# Designing a minibinder for a Rhodoblastus globin domain

The target is a globin domain-containing protein from Rhodoblastus sp.: MTRDQAQIVEDSFAAIGPVTLAMGEAFYENLFETAPDMRALFSHETSDQAMRFAQVLAYVVSNLRAPDQLLPIIRNLGARHREFGVVAEHFAPFKTALLRTLRDKMGNHWGTEVETAWSSTFDMLAKEMQNA

The starting binder is a helical miniprotein of 79 residues: SFYDELVELGGKYKEIVADNGKRRIAVVIDALLSFVINTNDKELLDEFEKVVEAVEEDEEKGAEEIKKFKKRVAAYILQ

The two are predicted to dock like this:
Amino acid sequence: MTRDQAQIVEDSFAAIGPVTLAMGEAFYENLFETAPDMRALFSHETSDQAMRFAQVLAYVVSNLRAPDQLLPIIRNLGARHREFGVVAEHFAPFKTALLRTLRDKMGNHWGTEVETAWSSTFDMLAKEMQNA
Amino acid sequence: SFYDELVELGGKYKEIVADNGKRRIAVVIDALLSFVINTNDKELLDEFEKVVEAVEEDEEKGAEEIKKFKKRVAAYILQ
């Protein structure tokens, strides 16, 4: 991920306004449409998971320029997901669901450059989550 | 209500950004506001309001308060 890509992620995130519970719920709906088997990995507390998604996404964006603060948190999240049974093949559906959710929220602001920046950001984070 | 306070605070942040022209700080502040929204934690909101006030008054002091608040938020995520 480059500094230009970090700026694109930051700017596009600011343009869509606050991340909400509803956006977290849309993410999990998109995830389960893409990979129905993953539903068993997540608890019956769907509103908590949606709220956690919104918190983590906001935290990541707020720290894109501070990797020494960001990466330990990402590794901790990776370890938590492995305890739930998340393995490497699950990250592709995660990525698909995230990008679809952002595209739907951003509408006309979504383009190739924005998609590439978010895709690169996710790939870096997913690699760190799996290295913990 | 908590949500009503967040809407008013969001409006205040946009006025601060337009007045000061501090685009980089504004995008970080918007992201942190999104975090705070999703906690439903009045004390965290009050702490965040002080960060915004510091940013408005002094750029260097504001940056330090943002750094401290990010550590507070990291602890919140880790529980």
């Amino acid at each position: 991920m480059t500094r230009d890509q970090a700026q694109i992620v930051e700017d596009s995130f600011a343009a869509i306004g606050p991340v909400t519970l509803a956006m977290g719920e849309a993410f999990y709906e998109n995830l389960f449409e893409t990979a129905p088997d993953m539903r068993a990995l997540f608890s019956h507390e769907t509103s908590d998971q949606a709220m956690r998604f919104a918190q983590v996404l906001a935290y990541v964006v707020s720290n894109l320029r501070a990797p020494d603060q960001l990466l330990p948190i990402i590794r901790n999240l990776g370890a938590r997901h492995r305890e739930f049974g998340v393995v490497a093949e699950h990250f592709a559906p995660f990525k698909t669901a995230l990008l679809r959710t952002l595209r739907d929220k951003m509408g006309n602001h979504w383009g190739t450059e924005v998609e590439t920046a978010w895709s690169s950001t996710f790939d870096m984070l997913a690699k760190e989550m799996q290295n913990a | 209500s908590f949500y009503d306070e967040l809407v008013e605070l969001g409006g205040k942040y946009k006025e601060i950004v337009a007045d000061n022209g501090k685009r980089r700080i504004a995008v970080v502040i918007d992201a942190l506001l999104s975090f705070v929204i999703n906690t439903n934690d009045k004390e965290l909101l009050d702490e965040f309001e002080k960060v915004v006030e510091a940013v408005e008054e002094d750029e260097e002091k504001g940056a330090e308060e943002i750094k401290k608040f990010k550590k507070r938020v990291a602890a919140y995520i880790l529980q």

The site on the target is mostly helical. It includes acidic E10 and D11, nonpolar F13 and A14, a loop from G17 to T20, and a stretch carrying R52, Q55, Y59 and S62.

All structures here, and all verdicts on whether binding rises, falls or holds, come from computation rather than measurement. Each step makes swaps in the reference, the best binder so far. At first this is the starting design, which has no reliable modelled position on the target.

## Step 1: N38->Y and L78->Y

With N38->Y and L78->Y, is the complex more or less stable?

Result: Less stable, by prediction. Bulky tyrosines replace an amide in helix 2 and a leucine in helix 4. Neither version docks convincingly, so contacts cannot explain the drop.

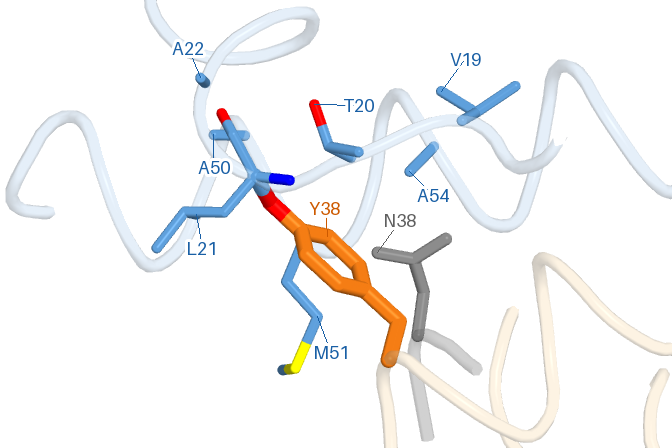
N38->Y near target V19, L21 and A54, with the old side chain gray, the new one orange and target residues blue. Dashes in these pictures mark polar contacts in a single prediction; a bond that most other predictions lack is treated as absent in the text.

## Step 2: V28->Q and I37->P

Would the variant with V28->Q and I37->P bind less well than the reference?

Result: Yes, it is predicted to bind less well. Its placement is still uncertain. Both swaps lie in helix 2, which proline may distort because it lacks a backbone NH.

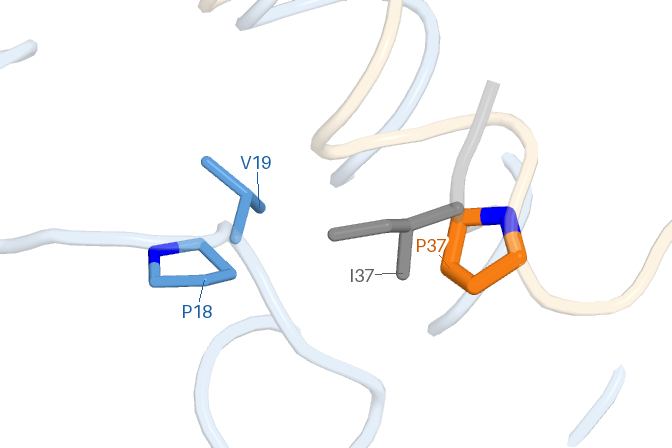
I37->P beside target P18 and V19.

## Step 3: A74->K and L78->M

Are A74->K and L78->M positive, negative or null for affinity?

Result: Negative, the prediction suggests. Helix 4 gains a positive charge and a more flexible nonpolar side chain, but no trustworthy binding mode emerges to show which matters.

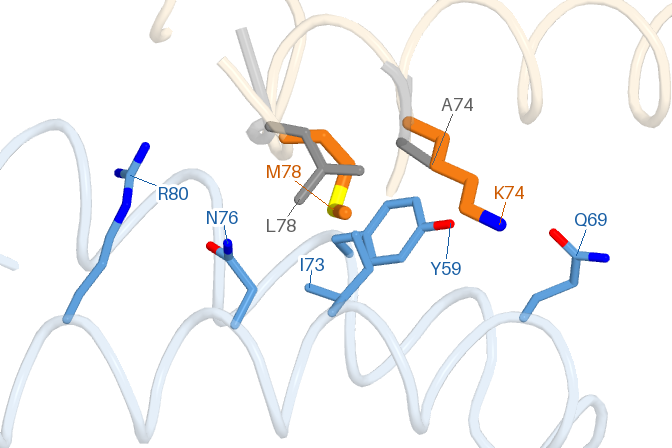
A74->K and L78->M near target Y59, I73 and R80.

## Step 4: Q79->W

Does Q79->W weaken the interaction?

Result: Yes, the modelled interaction weakens. A large aromatic ring on the binder's tail does not settle it onto the target, and the cause of the loss is unclear.

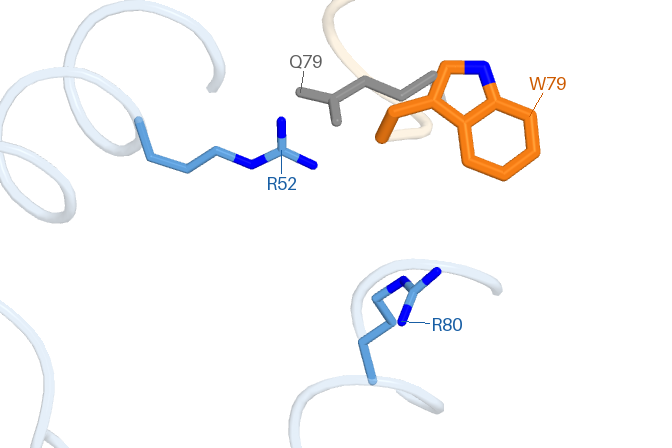
Q79->W near target R52 and R80.

## Step 5: F2->L and I77->V

Would I regret ordering F2->L with I77->V?

Result: Not really; predicted binding is about unchanged. Contacts can now be read, however. In helix 4, binder V77 lies against the target's Y59 and L77 and hydrogen-bonds through its backbone to the target's R52. Binder L2, in helix 1, makes no lasting contact. The starting design remains the reference.

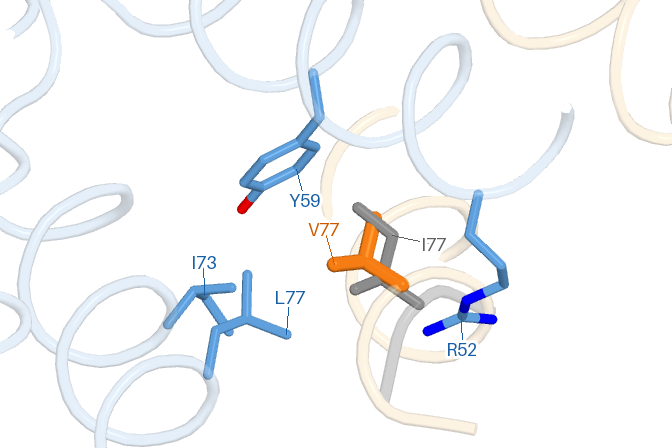
I77->V among target R52, Y59, I73 and L77.

## Step 6: R23->K and I77->Y

Does the variant with R23->K and I77->Y retain less affinity?

Result: Yes, it is expected to retain less. Lysine keeps the charge in helix 2, while tyrosine adds bulk in helix 4. With no dependable docking, neither can be singled out.

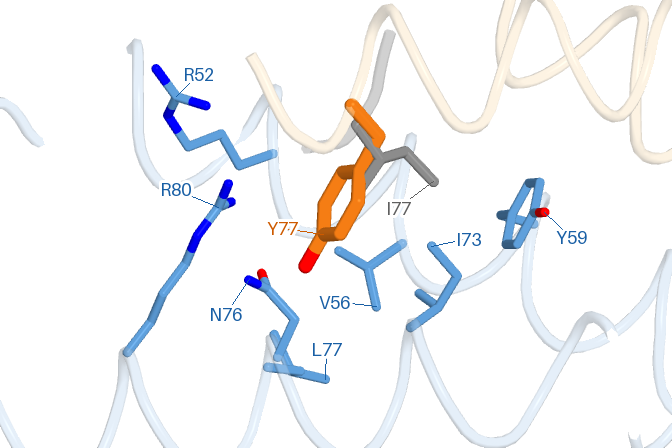
I77->Y near target R52, V56 and Y59.

## Step 7: V27->N

With V27->N, is the complex more or less stable?

Result: More stable, by prediction, and the binder takes a defined position. Its N27, in helix 2, rests against the target's E10 and hydrogen-bonds to the target's D11. An amide can donate a hydrogen bond to a carboxylate, which valine cannot, and this plausibly anchors the helix. This variant becomes the reference.

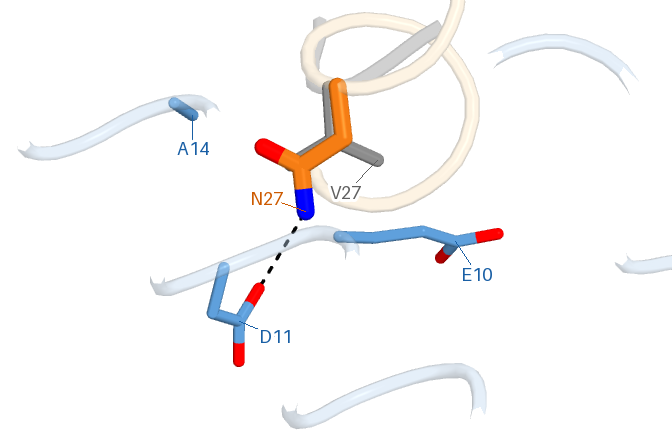
V27->N beside target E10, D11 and A14.

## Step 8: N27->D, L32->A and I77->L

Would the variant with N27->D, L32->A and I77->L bind less well than the reference?

Result: Yes, far less well in the model, which can no longer place it. Aspartate brings negative charge to the target's E10 and D11, a likely source of repulsion. Alanine also shortens a side chain that meets the target's S62, and leucine reshapes one lying on the target's Q55 and Y59. Their effects cannot be separated here.

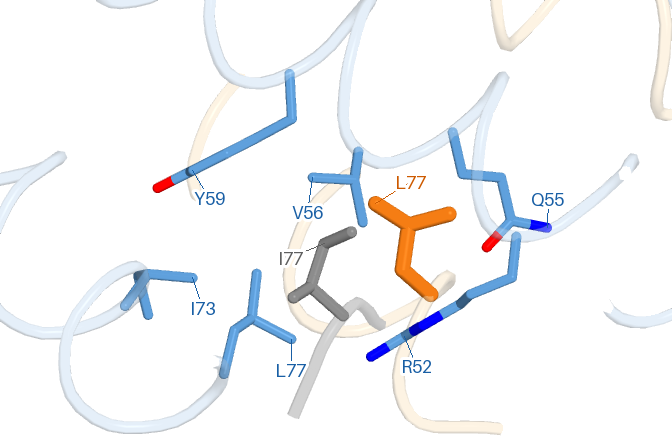
I77->L near target R52, Q55 and Y59, with the variant laid onto the earlier design's pose.

## Step 9: V28->I and K70->Y

Are V28->I and K70->Y positive, negative or null for affinity?

Result: Strongly negative, the prediction suggests, and the docking becomes unreliable. In the reference, V28 only grazes the target's S62. K70, in helix 4, hydrogen-bonds to that serine's backbone and leans on the target's N63. A rigid ring may be unable to stand in for the flexible amine.

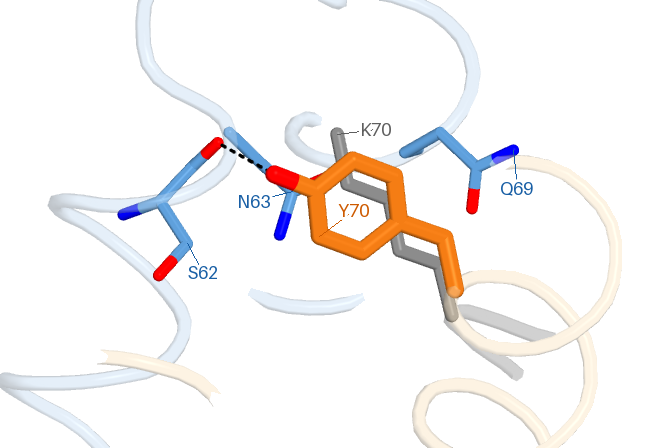
K70->Y near target S62, N63 and Q69.

## Step 10: D30->S and A31->V

Do D30->S and A31->V weaken the interaction?

Result: Yes, the modelled interaction weakens sharply and loses its defined arrangement. In the reference's helix 2, D30 meets the target's A14, while A31 nestles among the target's F13, V61 and S62. Branched valine may crowd that space, though the serine could contribute too.

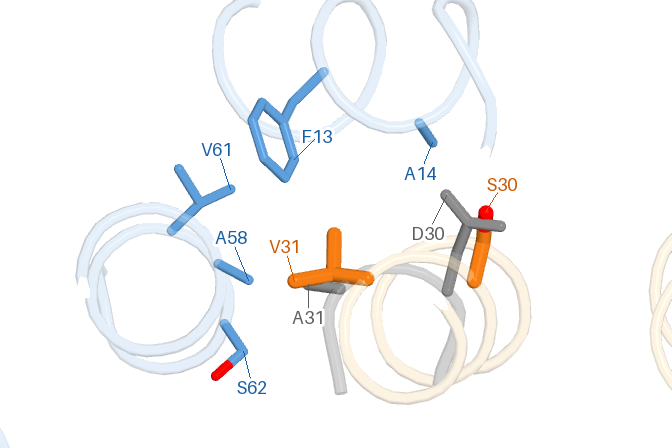
D30->S and A31->V near target F13, A14, V61 and S62.

## Step 11: S34->A

Would I regret ordering S34->A?

Result: Probably; predicted binding gets worse. Alanine keeps this helix 2 position against the target's F13 and V19, but loses the hydrogen bond to V19's backbone. Binder N38 gains one to the target's L21 backbone, apparently without compensating. The serine hydroxyl seems useful against this loop.

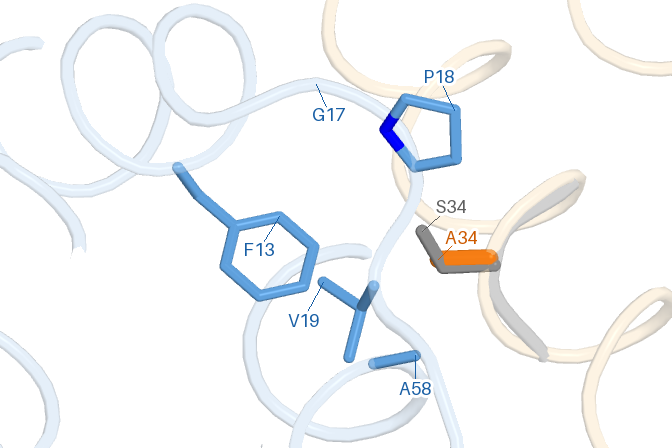
S34->A beside target F13, P18 and V19.

## Step 12: R23->Y and A31->M

Does the variant with R23->Y and A31->M retain less affinity?

Result: Yes, it is expected to retain much less, and its placement turns uncertain. Tyrosine cannot make R23's salt bridge to the target's D11, and methionine may overfill the space by the target's F13. Both enlargements of binder A31 accompany large losses, though neither is tested alone.

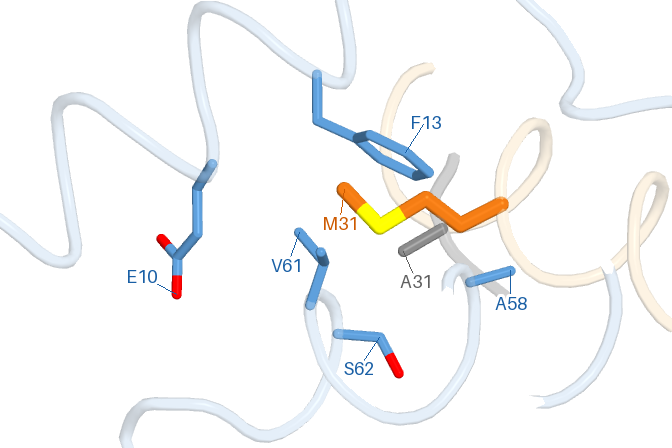
A31->M among target F13, A58, V61 and S62.

## Step 13: G10->R and I77->L

With G10->R and I77->L, is the complex more or less stable?

Result: More stable, by prediction. Binder G10, in helix 1, has no regular partner, whereas arginine reaches the target's G17 and P18 and hydrogen-bonds to its A14 backbone. Binder L77 keeps the backbone bond to the target's R52 and the contact with Y59, but leaves Q55.

Either swap could supply the gain, and both enter the reference. Leucine's presence here also suggests that step 8's loss comes from the other swaps.

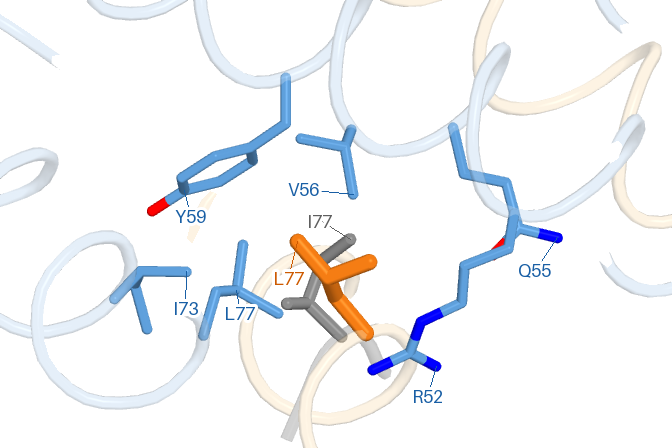
I77->L among target R52, Q55 and Y59.

## Step 14: V28->Q

Would the V28->Q variant bind less well than the reference?

Result: No, it is predicted to bind about as well. Glutamine, like valine, only brushes the target's S62, and binder K70 gains a contact with that serine. This tolerance hints that proline is the trouble in step 2, although the background differs. The reference keeps V28.

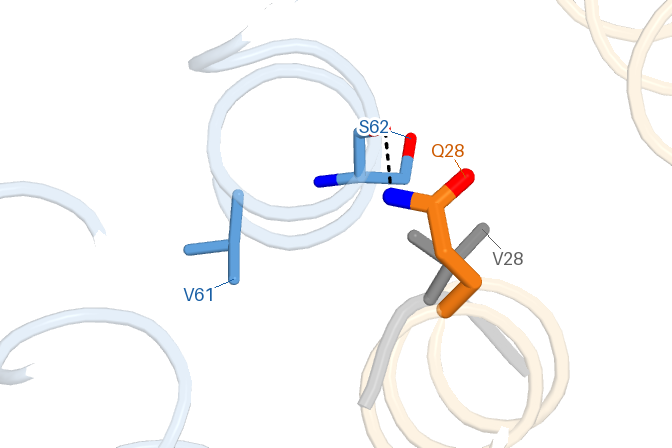
V28->Q beside target V61 and S62.

## Step 15: V73->A and A74->G

Are V73->A and A74->G positive, negative or null for affinity?

Result: Positive, the prediction suggests. In the reference, both helix 4 residues press on the target's Y59. A73 still does, while G74 just skims the target's Y59 and I73, and binder R10 loses its bond to the target's A14. Contacts alone do not explain the gain, but smaller residues may let the helix sit more comfortably over the ring. Both are carried forward.

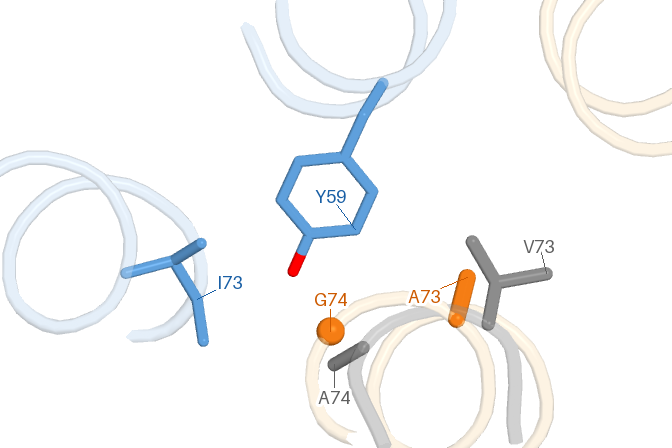
V73->A and A74->G beside target Y59 and I73.

## Step 16: V28->I and N38->A

Do V28->I and N38->A weaken the interaction?

Result: No, the modelled interaction is essentially unaffected. I28 stays at the fringe of the target's S62, which points toward K70->Y as the problem in step 9. A38 gives up a hydrogen bond to the target's V19 backbone, but touches its A54 and Q55 and keeps the backbone bond to Q55. Binder L77 loses a backbone bond to the target's R80. Neither swap is kept.

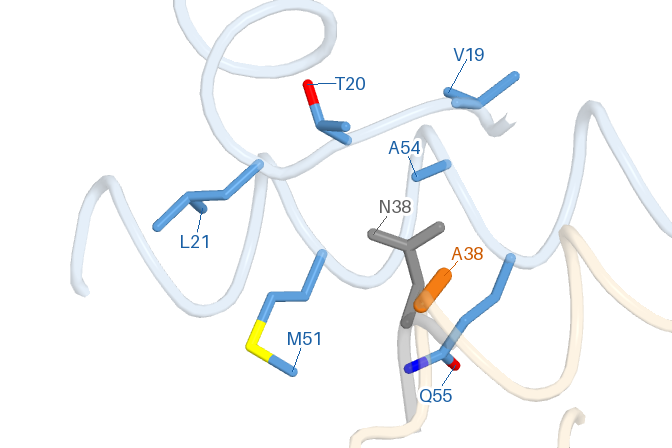
N38->A near target V19, A54 and Q55.

## Step 17: I16->V, D30->A and A63->K

Would I regret ordering I16->V, D30->A and A63->K?

Result: No, predicted binding improves. Binder positions 16, in helix 1, and 63, in helix 4, have no persistent target contact before or after. A30 rests on the target's A14, as D30 does. Removing a charge from this nonpolar contact, near the target's acidic patch, may help, but no swap is isolated. All three join the reference.

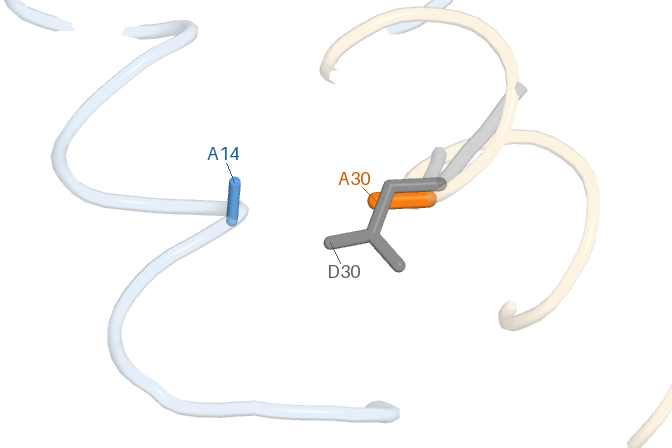
D30->A against target A14.

## Step 18: R23->K and S34->N

Does the variant with R23->K and S34->N retain less affinity?

Result: Yes, it is expected to retain less. K23 preserves the salt bridge to the target's D11. N34 keeps serine's contacts and hydrogen bond and also touches the target's P18, while binder I37 loses its contact with that proline. The larger amide may nudge the helix off the loop, though lysine could share the cost.

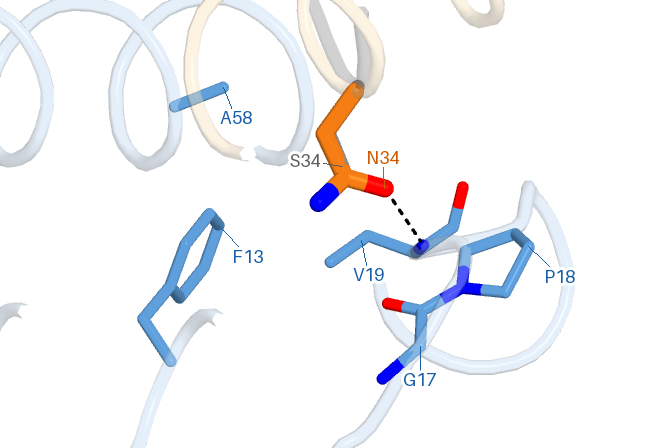
S34->N beside target F13, P18 and V19.

## The resulting design

The best design comes from step 17 and carries G10->R, I16->V, V27->N, D30->A, A63->K, V73->A, A74->G and I77->L. It is predicted to bind far better than the start, through a confidently modelled interface.

Its sequence is: SFYDELVELRGKYKEVVADNGKRRIANVIAALLSFVINTNDKELLDEFEKVVEAVEEDEEKGKEEIKKFKKRAGAYLLQ

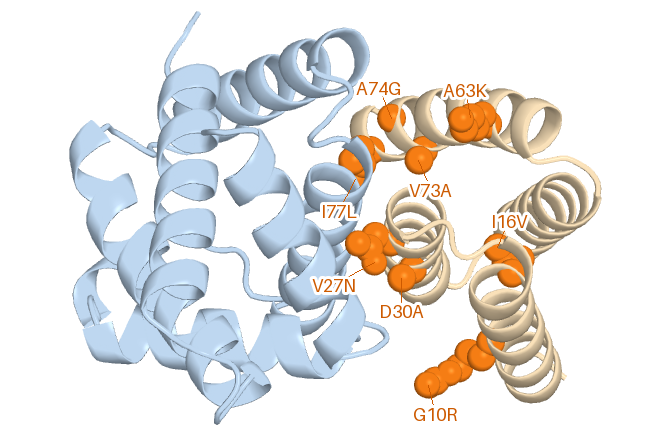
The whole final complex, with the target pale blue, the binder pale orange and side chains that differ from the start as orange spheres.

## What this target wants

Along binder helix 2, the predictions favor a positive charge at 23 and a neutral hydrogen-bond donor at 27, both facing the target's D11. Asparagine at 27 is the best-supported gain, since it is tested alone. They also favor alanines at 30 and 31, against the target's A14 and F13, and serine at 34, small and able to bond to the target's V19 backbone. Binder L32, F35 and I37 add nonpolar packing, while 28 and 38 appear more tolerant.

Along helix 4, they favor lysine at 70 for the target's S62 backbone, small residues at 73 and 74 over its Y59, and aliphatic side chains at 77 and 78.

The predictions argue against removing the hydroxyl at 34 and, in the starting design, tryptophan at 79. With less certainty, because these swaps come in combinations, they disfavor an acid at 27, bulk at 31, proline at 37 and tyrosine at 23, 70 or 77.